# A helical minibinder against a bacterial glycogen-binding domain protein

The starting design is an 81-residue minibinder that sets its second and third helices against loops and strands of its target, a bacterial AMP-activated protein kinase glycogen-binding domain-containing protein.

Target sequence: MSSCLLWDVLKDRYIPYEVVGKDPETGKLIVRFTFDRPSATTVHLAGQFNNWTAPPSQGTPGTDNVPIEMKKDPKTGYWTVEWKIKPGRWQYKYVIDGGVVWSEDQANPLKENDGFGGYNSVAILSE

Starting design: QNAIPTPSQLKRMAKVLEMIKELYLELSHPYLKHLAPSLYNNYAEKAGTLSDEELDRYDEEIFEKIAKLRRMDEEFRRAQQ

Predicted structure:
């Protein structure tokens, strides 16, 4: 029965990023990011939307330029965060274990050349 | 294509790789700092496959990228003062 393609469609999958709401006060989108890295001790989201702020930087409290810490779901092992981000096209990466590894989003096929020999993942955020 | 670098090419490559190592130590912004190892590894893998003329052009590209990362890092530092 099950072909490899059918099994792949039916197995538990996650959406790399998803607009899940809108902040009526600011007009920013509430965006859920999900990252599959069960072996990581910590994960942060960094991108153009927070000026790439990541550990060990603490950023500038009270601004958008702060580290975005993700939480690991112990049931799935997925790291998630919901964050408020203006609509737009944003480059991002995941920052693993305090910056030991910077990783593209393996579940997101959209990426851009970073100009230095690698790639950044891209999120297109619209209402 | 499968050319082995000459001793002269190895000396040139070592000099550029040292420049990238110095850049890594100098950069303070975490995003910029993480790009330097990528630049280092790509140079180390590619430069040894190039003719002298090709290496001249590639070294110039690397120098421009080093300069760009330094300027971006300076801009981040000034914005935080």
């Amino acid at each position: 029965m099950s072909s490899c393609l059918l099994w792949d469609v039916l197995k538990d999958r996650y959406i790399p990023y998803e607009v899940v709401g809108k902040d009526p006060e600011t007009g920013k989108l509430i965006v859920r990011f999900t990252f599959d890295r069960p072996s990581a001790t910590t994960v942060h989201l960094a991108g153009q939307f927070n000026n790439w702020t990541a550990p060990p930087s603490q950023g500038t409290p009270g601004t958008d330029n702060v580290p975005i810490e993700m939480k690991k779901d112990p049931k799935t092992g997925y790291w998630t965060v919901e964050w408020k981000i203006k609509p737009g096209r944003w480059q991002y990466k995941y920052v693993i274990d305090g910056g030991v590894v910077w990783s593209e989003d393996q579940a997101n096929p959209l990426k851009e050349n970073d100009g230095f020999g690698g790639y950044n993942s891209v999120a297109i955020l619209s209402e | 294509q499968n050319a082995i670098p000459t001793p002269s090419q190895l000396k040139r490559m070592a000099k550029v790789l040292e420049m990238i190592k110095e850049l890594y130590l100098e950069l303070s912004h975490p995003y910029l700092k993480h790009l330097a190892p990528s630049l280092y590894n790509n140079y180390a893998e590619k430069a040894g496959t190039l003719s002298d003329e090709e290496l001249d052009r590639y070294d110039e590209e690397i120098f421009e990228k080093i300069a760009k990362l330094r300027r971006m890092d300076e801009e981040f530092r000034r914005a935080q003062q």

At one end of the site, binder His29, Tyr31 and His34 gather around target Trp52 and Trp102, while binder Pro30 and Phe76 touch nearby loop residues. At the other, binder Leu35, Lys65, Lys68 and Leu69 surround target Phe116, and binder Ser38, Asn42 and Lys65 hydrogen-bond to the backbone of its glycine-rich loop. All structures and binding effects here are computed, so they are plausible estimates rather than measurements.

Each round alters the best binder so far, called the reference.

## 1. Tyr31His and Leu39Phe

With Tyr31His and Leu39Phe, the design is predicted to bind much more weakly. In the reference, Tyr31 rests against target Trp52 and Trp102 and hydrogen-bonds to target Asn120, while Leu39 only grazes target Phe116. The variant cannot be placed reliably. Histidine may be too short to replace the tyrosine, but either substitution could be responsible.

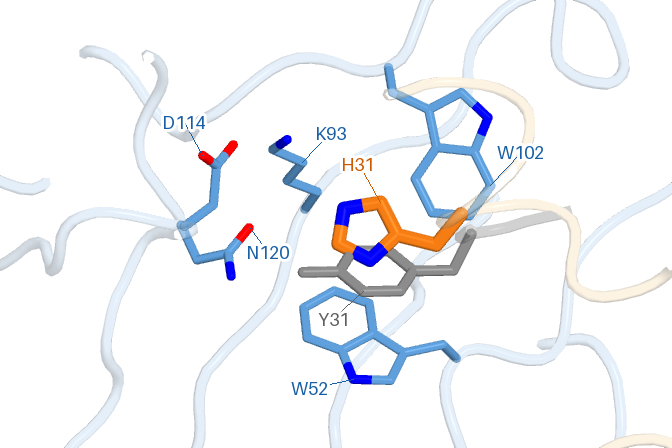
Tyr31His near target Trp52, Trp102 and Asn120, with the old side chain gray, the new one orange and target residues blue. Dashes in these pictures mark polar contacts in a single prediction; the discussion ignores those that don't recur across predictions.

## 2. His34Tyr, Ser38Arg and Asn42Phe

His34Tyr, Ser38Arg and Asn42Phe together weaken predicted binding greatly. The original helix 2 residues hydrogen-bond to target Lys93 and the backbones of target Phe116 and Gly117, respectively. No dependable pose emerges, perhaps because the larger replacements crowd this closely fitted polar face.

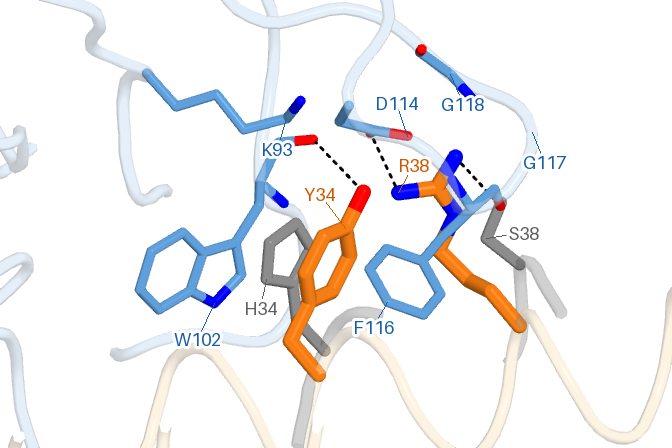
Ser38Arg and His34Tyr with target Lys93, Trp102, Phe116 and Gly117.

## 3. Tyr31Asp and Asn42Ser

The Tyr31Asp and Asn42Ser variant is predicted to bind far more weakly, and its placement is uncertain. Aspartate would put a charge where an aromatic ring met the target tryptophans, and serine may not reach the backbone of target Gly117. Their effects cannot be separated.

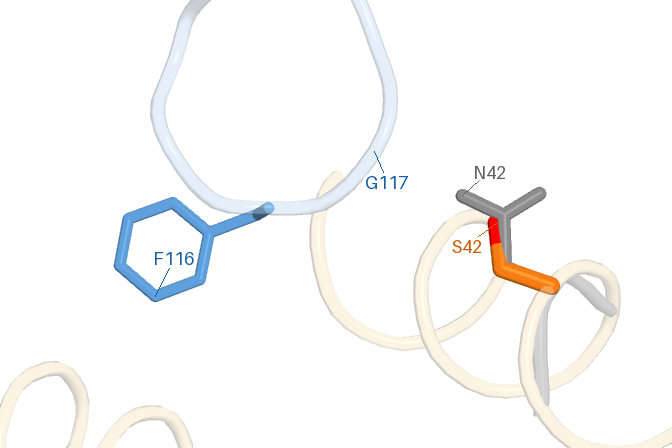
Asn42Ser, overlaid on the reference pose, beside target Phe116 and Gly117.

## 4. Ser38Thr

Ser38Thr gives a design predicted to bind more tightly, which becomes the reference. Position 38 trades a hydrogen bond to the backbone of target Phe116 for packing against target Gly117, and binder Met72 now reaches Phe116. The added methyl group plausibly suits glycine, whose lack of a side chain leaves the backbone exposed.

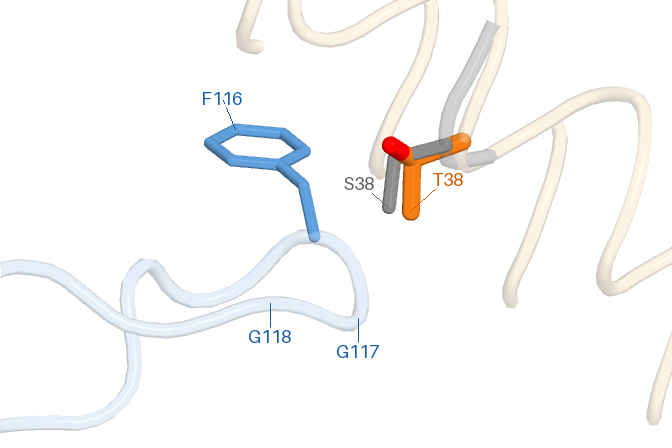
Ser38Thr beside target Phe116, Gly117 and Gly118.

## 5. Leu39Gln, Lys68Gly and Phe76Val

Combining Leu39Gln, Lys68Gly and Phe76Val makes predicted binding much weaker, with no trustworthy pose. In the reference, Lys68 lies against target Phe116, Leu39 brushes it, and Phe76 covers target Asn51. Lost nonpolar surface is a likely cost, and glycine may also loosen helix 3.

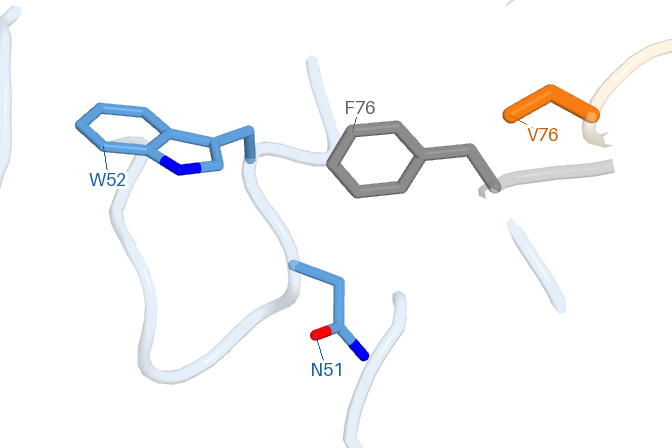
Phe76Val with target Asn51 and Trp52.

## 6. His29Leu, Leu39Phe and Lys65Trp

A design carrying His29Leu, Leu39Phe and Lys65Trp is predicted to bind far more weakly. Leucine cannot reproduce the hydrogen bond from His29 to the backbone of target Asn51, and the new aromatic rings may crowd target Phe116. Without a reliable pose, both explanations remain tentative.

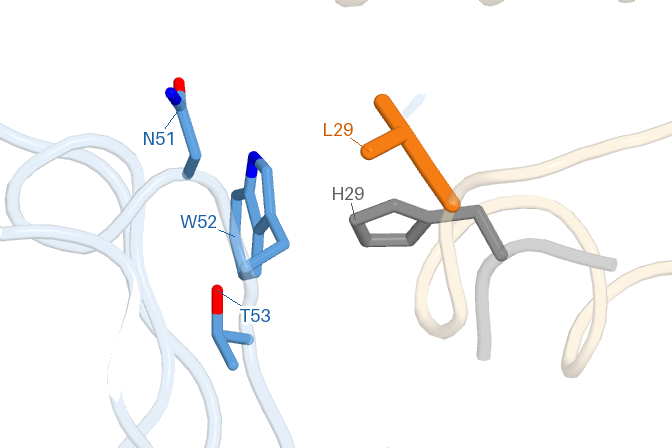
His29Leu near target Asn51, Trp52 and Thr53.

## 7. Leu69Ile

Leu69Ile alone sharply weakens predicted binding. Leu69 presses on target Phe116 from helix 3, whereas the variant has no well-defined placement. Isoleucine is equally large but branches nearer the backbone, which suggests that shape matters here as well as hydrophobicity.

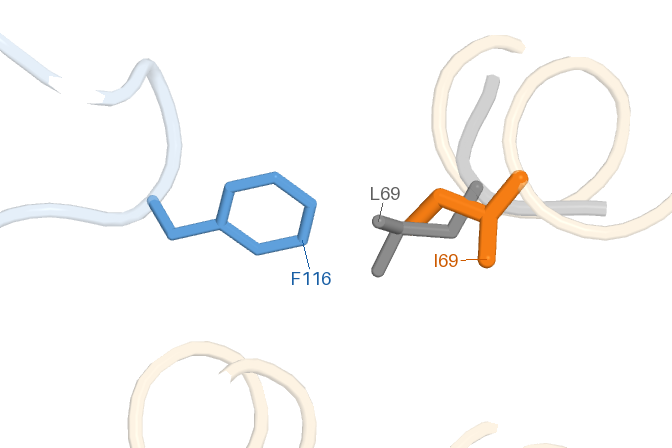
Leu69Ile beside target Phe116.

## 8. His29Asn

With His29Asn, the binder is predicted to bind more weakly. This loop histidine hydrogen-bonds to the backbone of target Asn51 and leans on target Trp52, while asparagine keeps no lasting contact. Binder Met72 and Phe76 also lose touch with target Phe116 and Asn51, respectively. A polar group apparently cannot stand in for the ring.

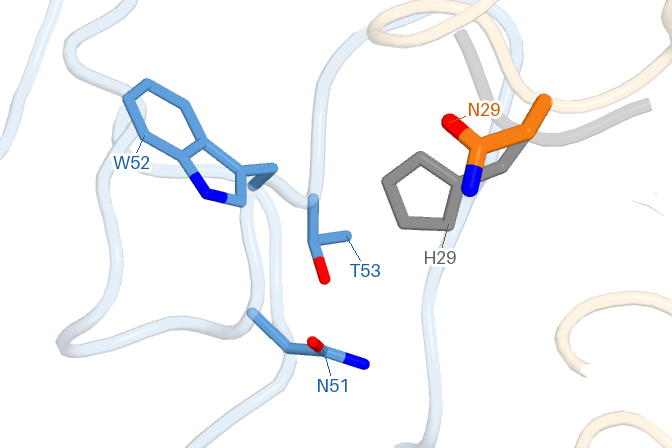
His29Asn with target Asn51, Trp52 and Thr53.

## 9. Tyr31Thr and Thr38Ser

Pairing Tyr31Thr with Thr38Ser yields much weaker predicted binding and no credible pose. Because Thr38Ser merely restores the starting residue, which supported an interface, the loss of the pose points to Tyr31Thr. Threonine is probably too small to span target Trp52 and Trp102.

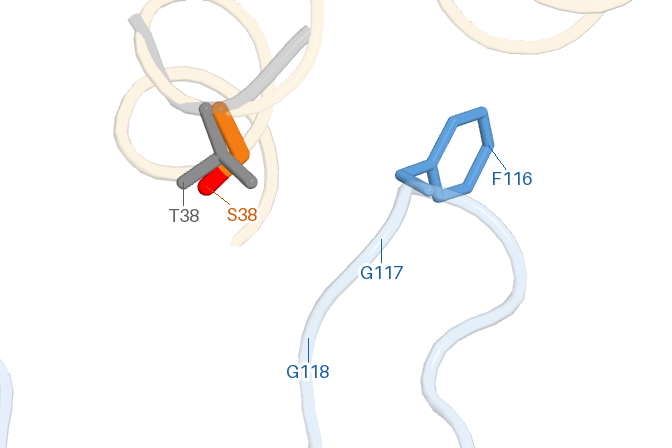
Thr38Ser, overlaid on the reference pose, near target Phe116, Gly117 and Gly118.

## 10. Tyr31Phe and Leu35Phe

The Tyr31Phe and Leu35Phe variant is predicted to bind more weakly. Phe31 still meets both target tryptophans but lacks the hydroxyl that bonded to target Asn120. Phe35 touches target Asp114 as well as Phe116, while binder Met72 loses Phe116. Either the missing hydrogen bond or the altered packing could account for the decline.

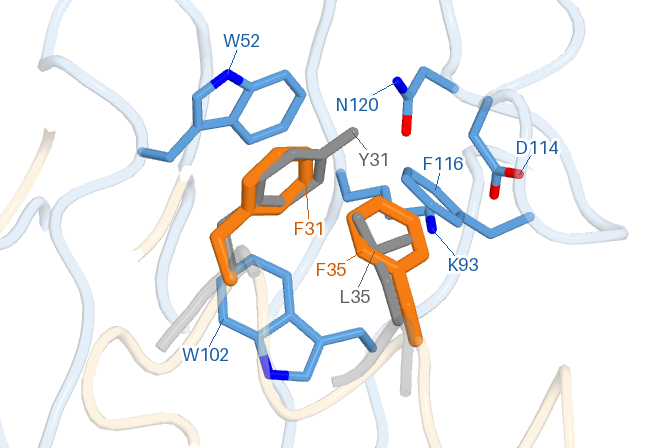
Tyr31Phe and Leu35Phe among target Trp52, Trp102, Asp114, Phe116 and Asn120.

## 11. Tyr31Ile, His34Ile and Leu69Val

After Tyr31Ile, His34Ile and Leu69Val, predicted binding falls steeply and the pose is unresolved. The substitutions remove the rings against target Trp102 and the groups bonding to target Asn120 and Lys93, and shorten a side chain beside target Phe116. Any of these losses may contribute.

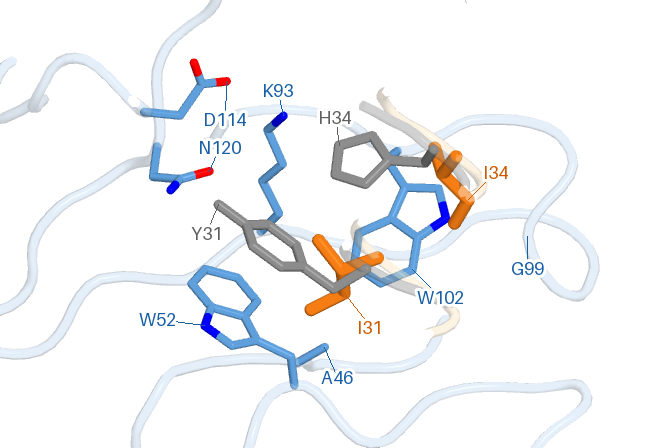
Tyr31Ile and His34Ile, overlaid on the reference pose, with target Trp52, Lys93, Trp102 and Asn120.

## 12. Lys65Tyr

Lys65Tyr produces a design predicted to bind much more weakly. Tyrosine retains the packing against target Phe116 and also touches target Gly115, so the contacts do not explain the drop. A flexible, positively charged side chain may suit this loop better than a rigid ring.

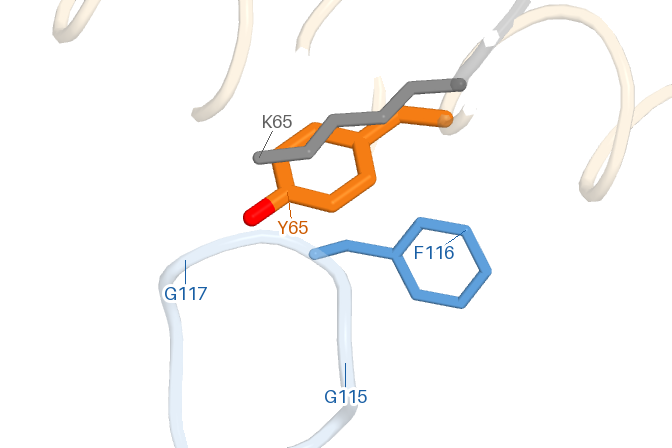
Lys65Tyr beside target Gly115, Phe116 and Gly117.

## 13. Pro30Leu and Met72Trp

With Pro30Leu and Met72Trp, the design is expected to bind far more weakly, and it cannot be positioned with confidence. In the reference, Pro30 meets target Ser57 and Met72 meets target Phe116. Losing proline may relax the start of helix 2, or tryptophan may be too bulky.

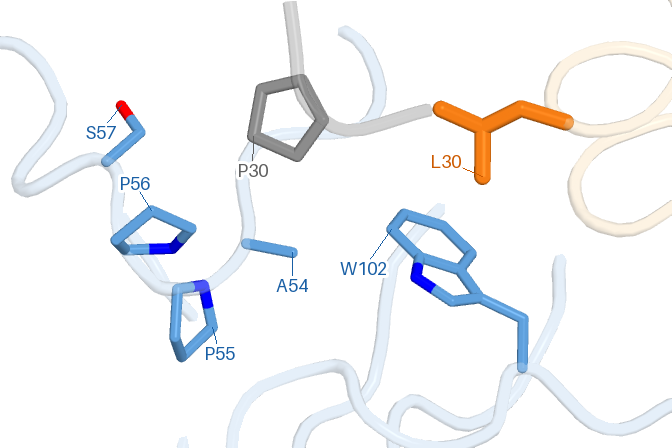
Pro30Leu, overlaid on the reference pose, near target Pro55, Pro56 and Ser57.

## 14. Met72Phe

Met72Phe weakens predicted binding. Methionine reaches target Phe116, but phenylalanine makes no persistent contact with the target. The flexible chain presumably follows a path that a stiff ring cannot.

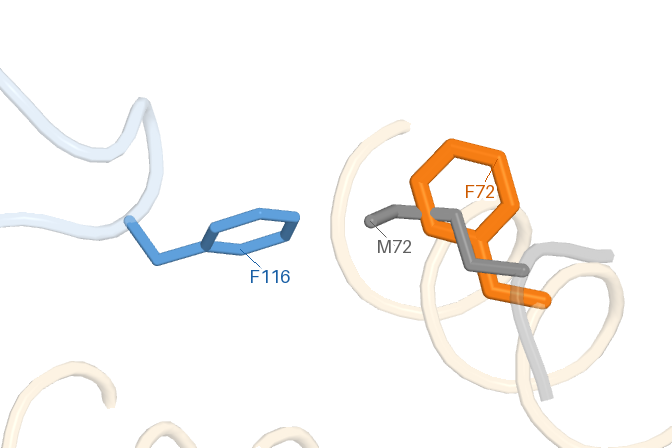
Met72Phe with target Phe116.

## 15. Pro37Val and Lys68Arg

The Pro37Val and Lys68Arg variant is predicted to bind more tightly, and both substitutions enter the reference. Arg68 lies against target Phe116 as lysine did, and binder Leu35 gains contact with target Asp114. Neither residue at position 37 steadily touches the target. Removing proline may regularize helix 2, or arginine may offer a broader packing surface; neither effect is isolated.

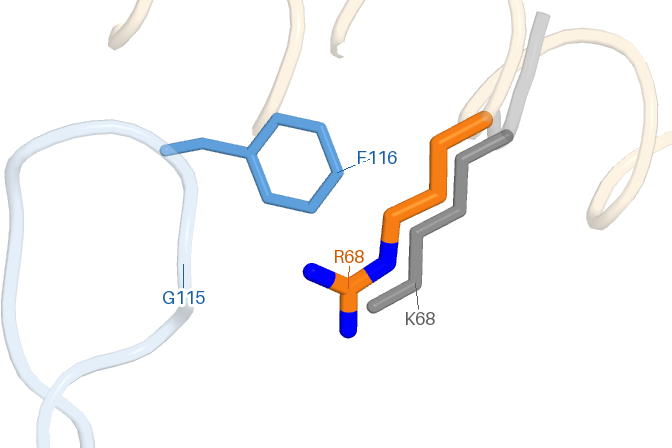
Lys68Arg near target Gly115 and Phe116.

## 16. Leu35Pro

Leu35Pro makes predicted binding much weaker. Proline still touches target Phe116 but loses target Asp114, and a new contact between binder Phe76 and target Trp52 does not compensate. With less reach and no backbone amide hydrogen, proline probably disturbs both the packing and helix 2.

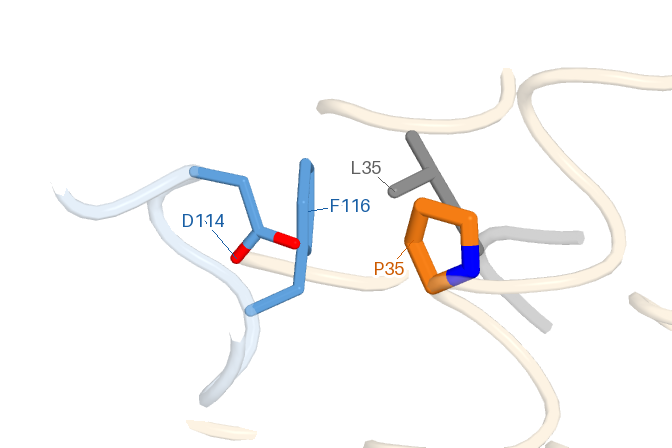
Leu35Pro beside target Asp114 and Phe116.

## 17. Ala3His

Ala3His leaves predicted binding essentially unchanged and is not retained. Neither side chain engages the target from this N-terminal loop, consistent with a position outside the interface.

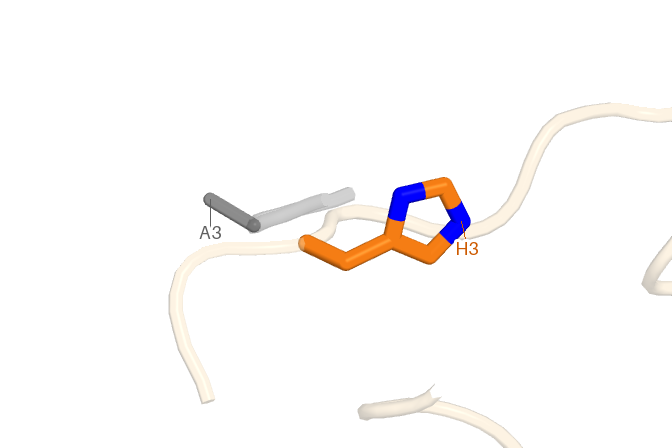
Ala3His, with no target residue close enough to be drawn.

## 18. Asn42His, Glu60Ala and Asp73Ala

With Asn42His, Glu60Ala and Asp73Ala, the design is predicted to bind more tightly and becomes the reference. His42 keeps the packing against target Gly117 but gives up the hydrogen bond. Binder Lys65 regains its bond to the backbone of target Gly115, and binder Phe76 reaches target Trp52. Positions 60 and 73 make no stable target contact before or after, though alanine may steady helix 3. The gain cannot be assigned to any one substitution.

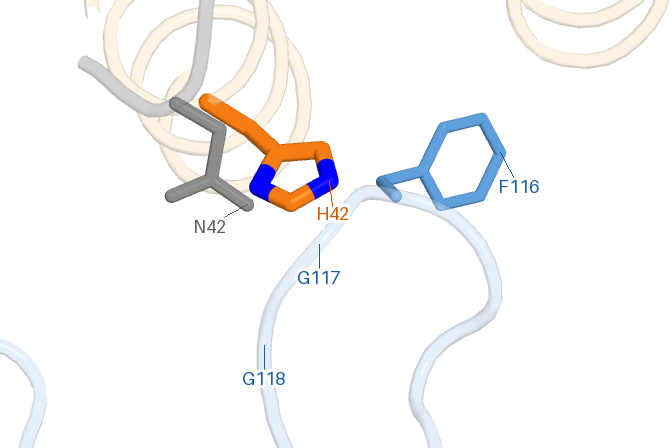
Asn42His with target Phe116, Gly117 and Gly118.

## 19. Lys65Arg

The Lys65Arg variant is predicted to bind about as tightly as the reference, so lysine stays. Arginine preserves both the hydrogen bond to the backbone of target Gly115 and the packing against target Phe116, suggesting that either long, positively charged side chain serves.

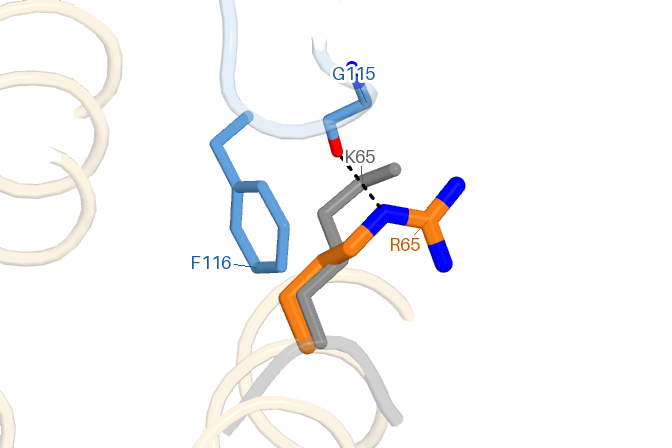
Lys65Arg beside target Gly115 and Phe116.

## The final design and what the target favors

The best design comes from round 18 and is predicted to bind much more tightly than the starting design, with a confidently modelled interface. It carries Pro37Val, Ser38Thr, Asn42His, Glu60Ala, Lys68Arg and Asp73Ala.

Final design: QNAIPTPSQLKRMAKVLEMIKELYLELSHPYLKHLAVTLYNHYAEKAGTLSDEELDRYDAEIFEKIARLRRMAEEFRRAQQ

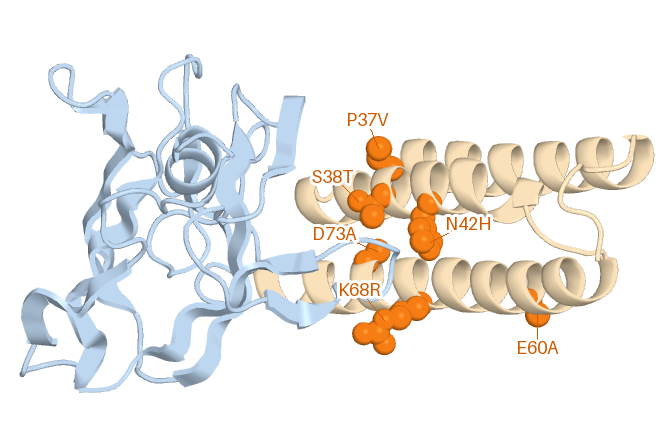
The final complex, with the target pale blue, the binder pale orange and side chains that differ from the start as orange spheres.

Around target Trp52 and Trp102, the predictions favor rings that both pack and hydrogen-bond: binder His29, Tyr31 and His34, whose polar partners are target Asn51, Asn120 and Lys93, respectively. The evidence is most direct at positions 29 and 31, since His34 changes only alongside other residues.

Around target Phe116, they favor a nonaromatic pocket of binder Leu35, Leu39, Leu69 and Met72, bordered by long, positively charged side chains at positions 65 and 68. Binder Thr38 and His42 cover target Gly117, while binder Pro30 and Phe76 meet the loop around target Trp52.

The predictions argue against losing the rings at binder positions 29 and 31, placing aromatic side chains at 65 or 72, branching near the backbone at 69, and introducing proline at 35.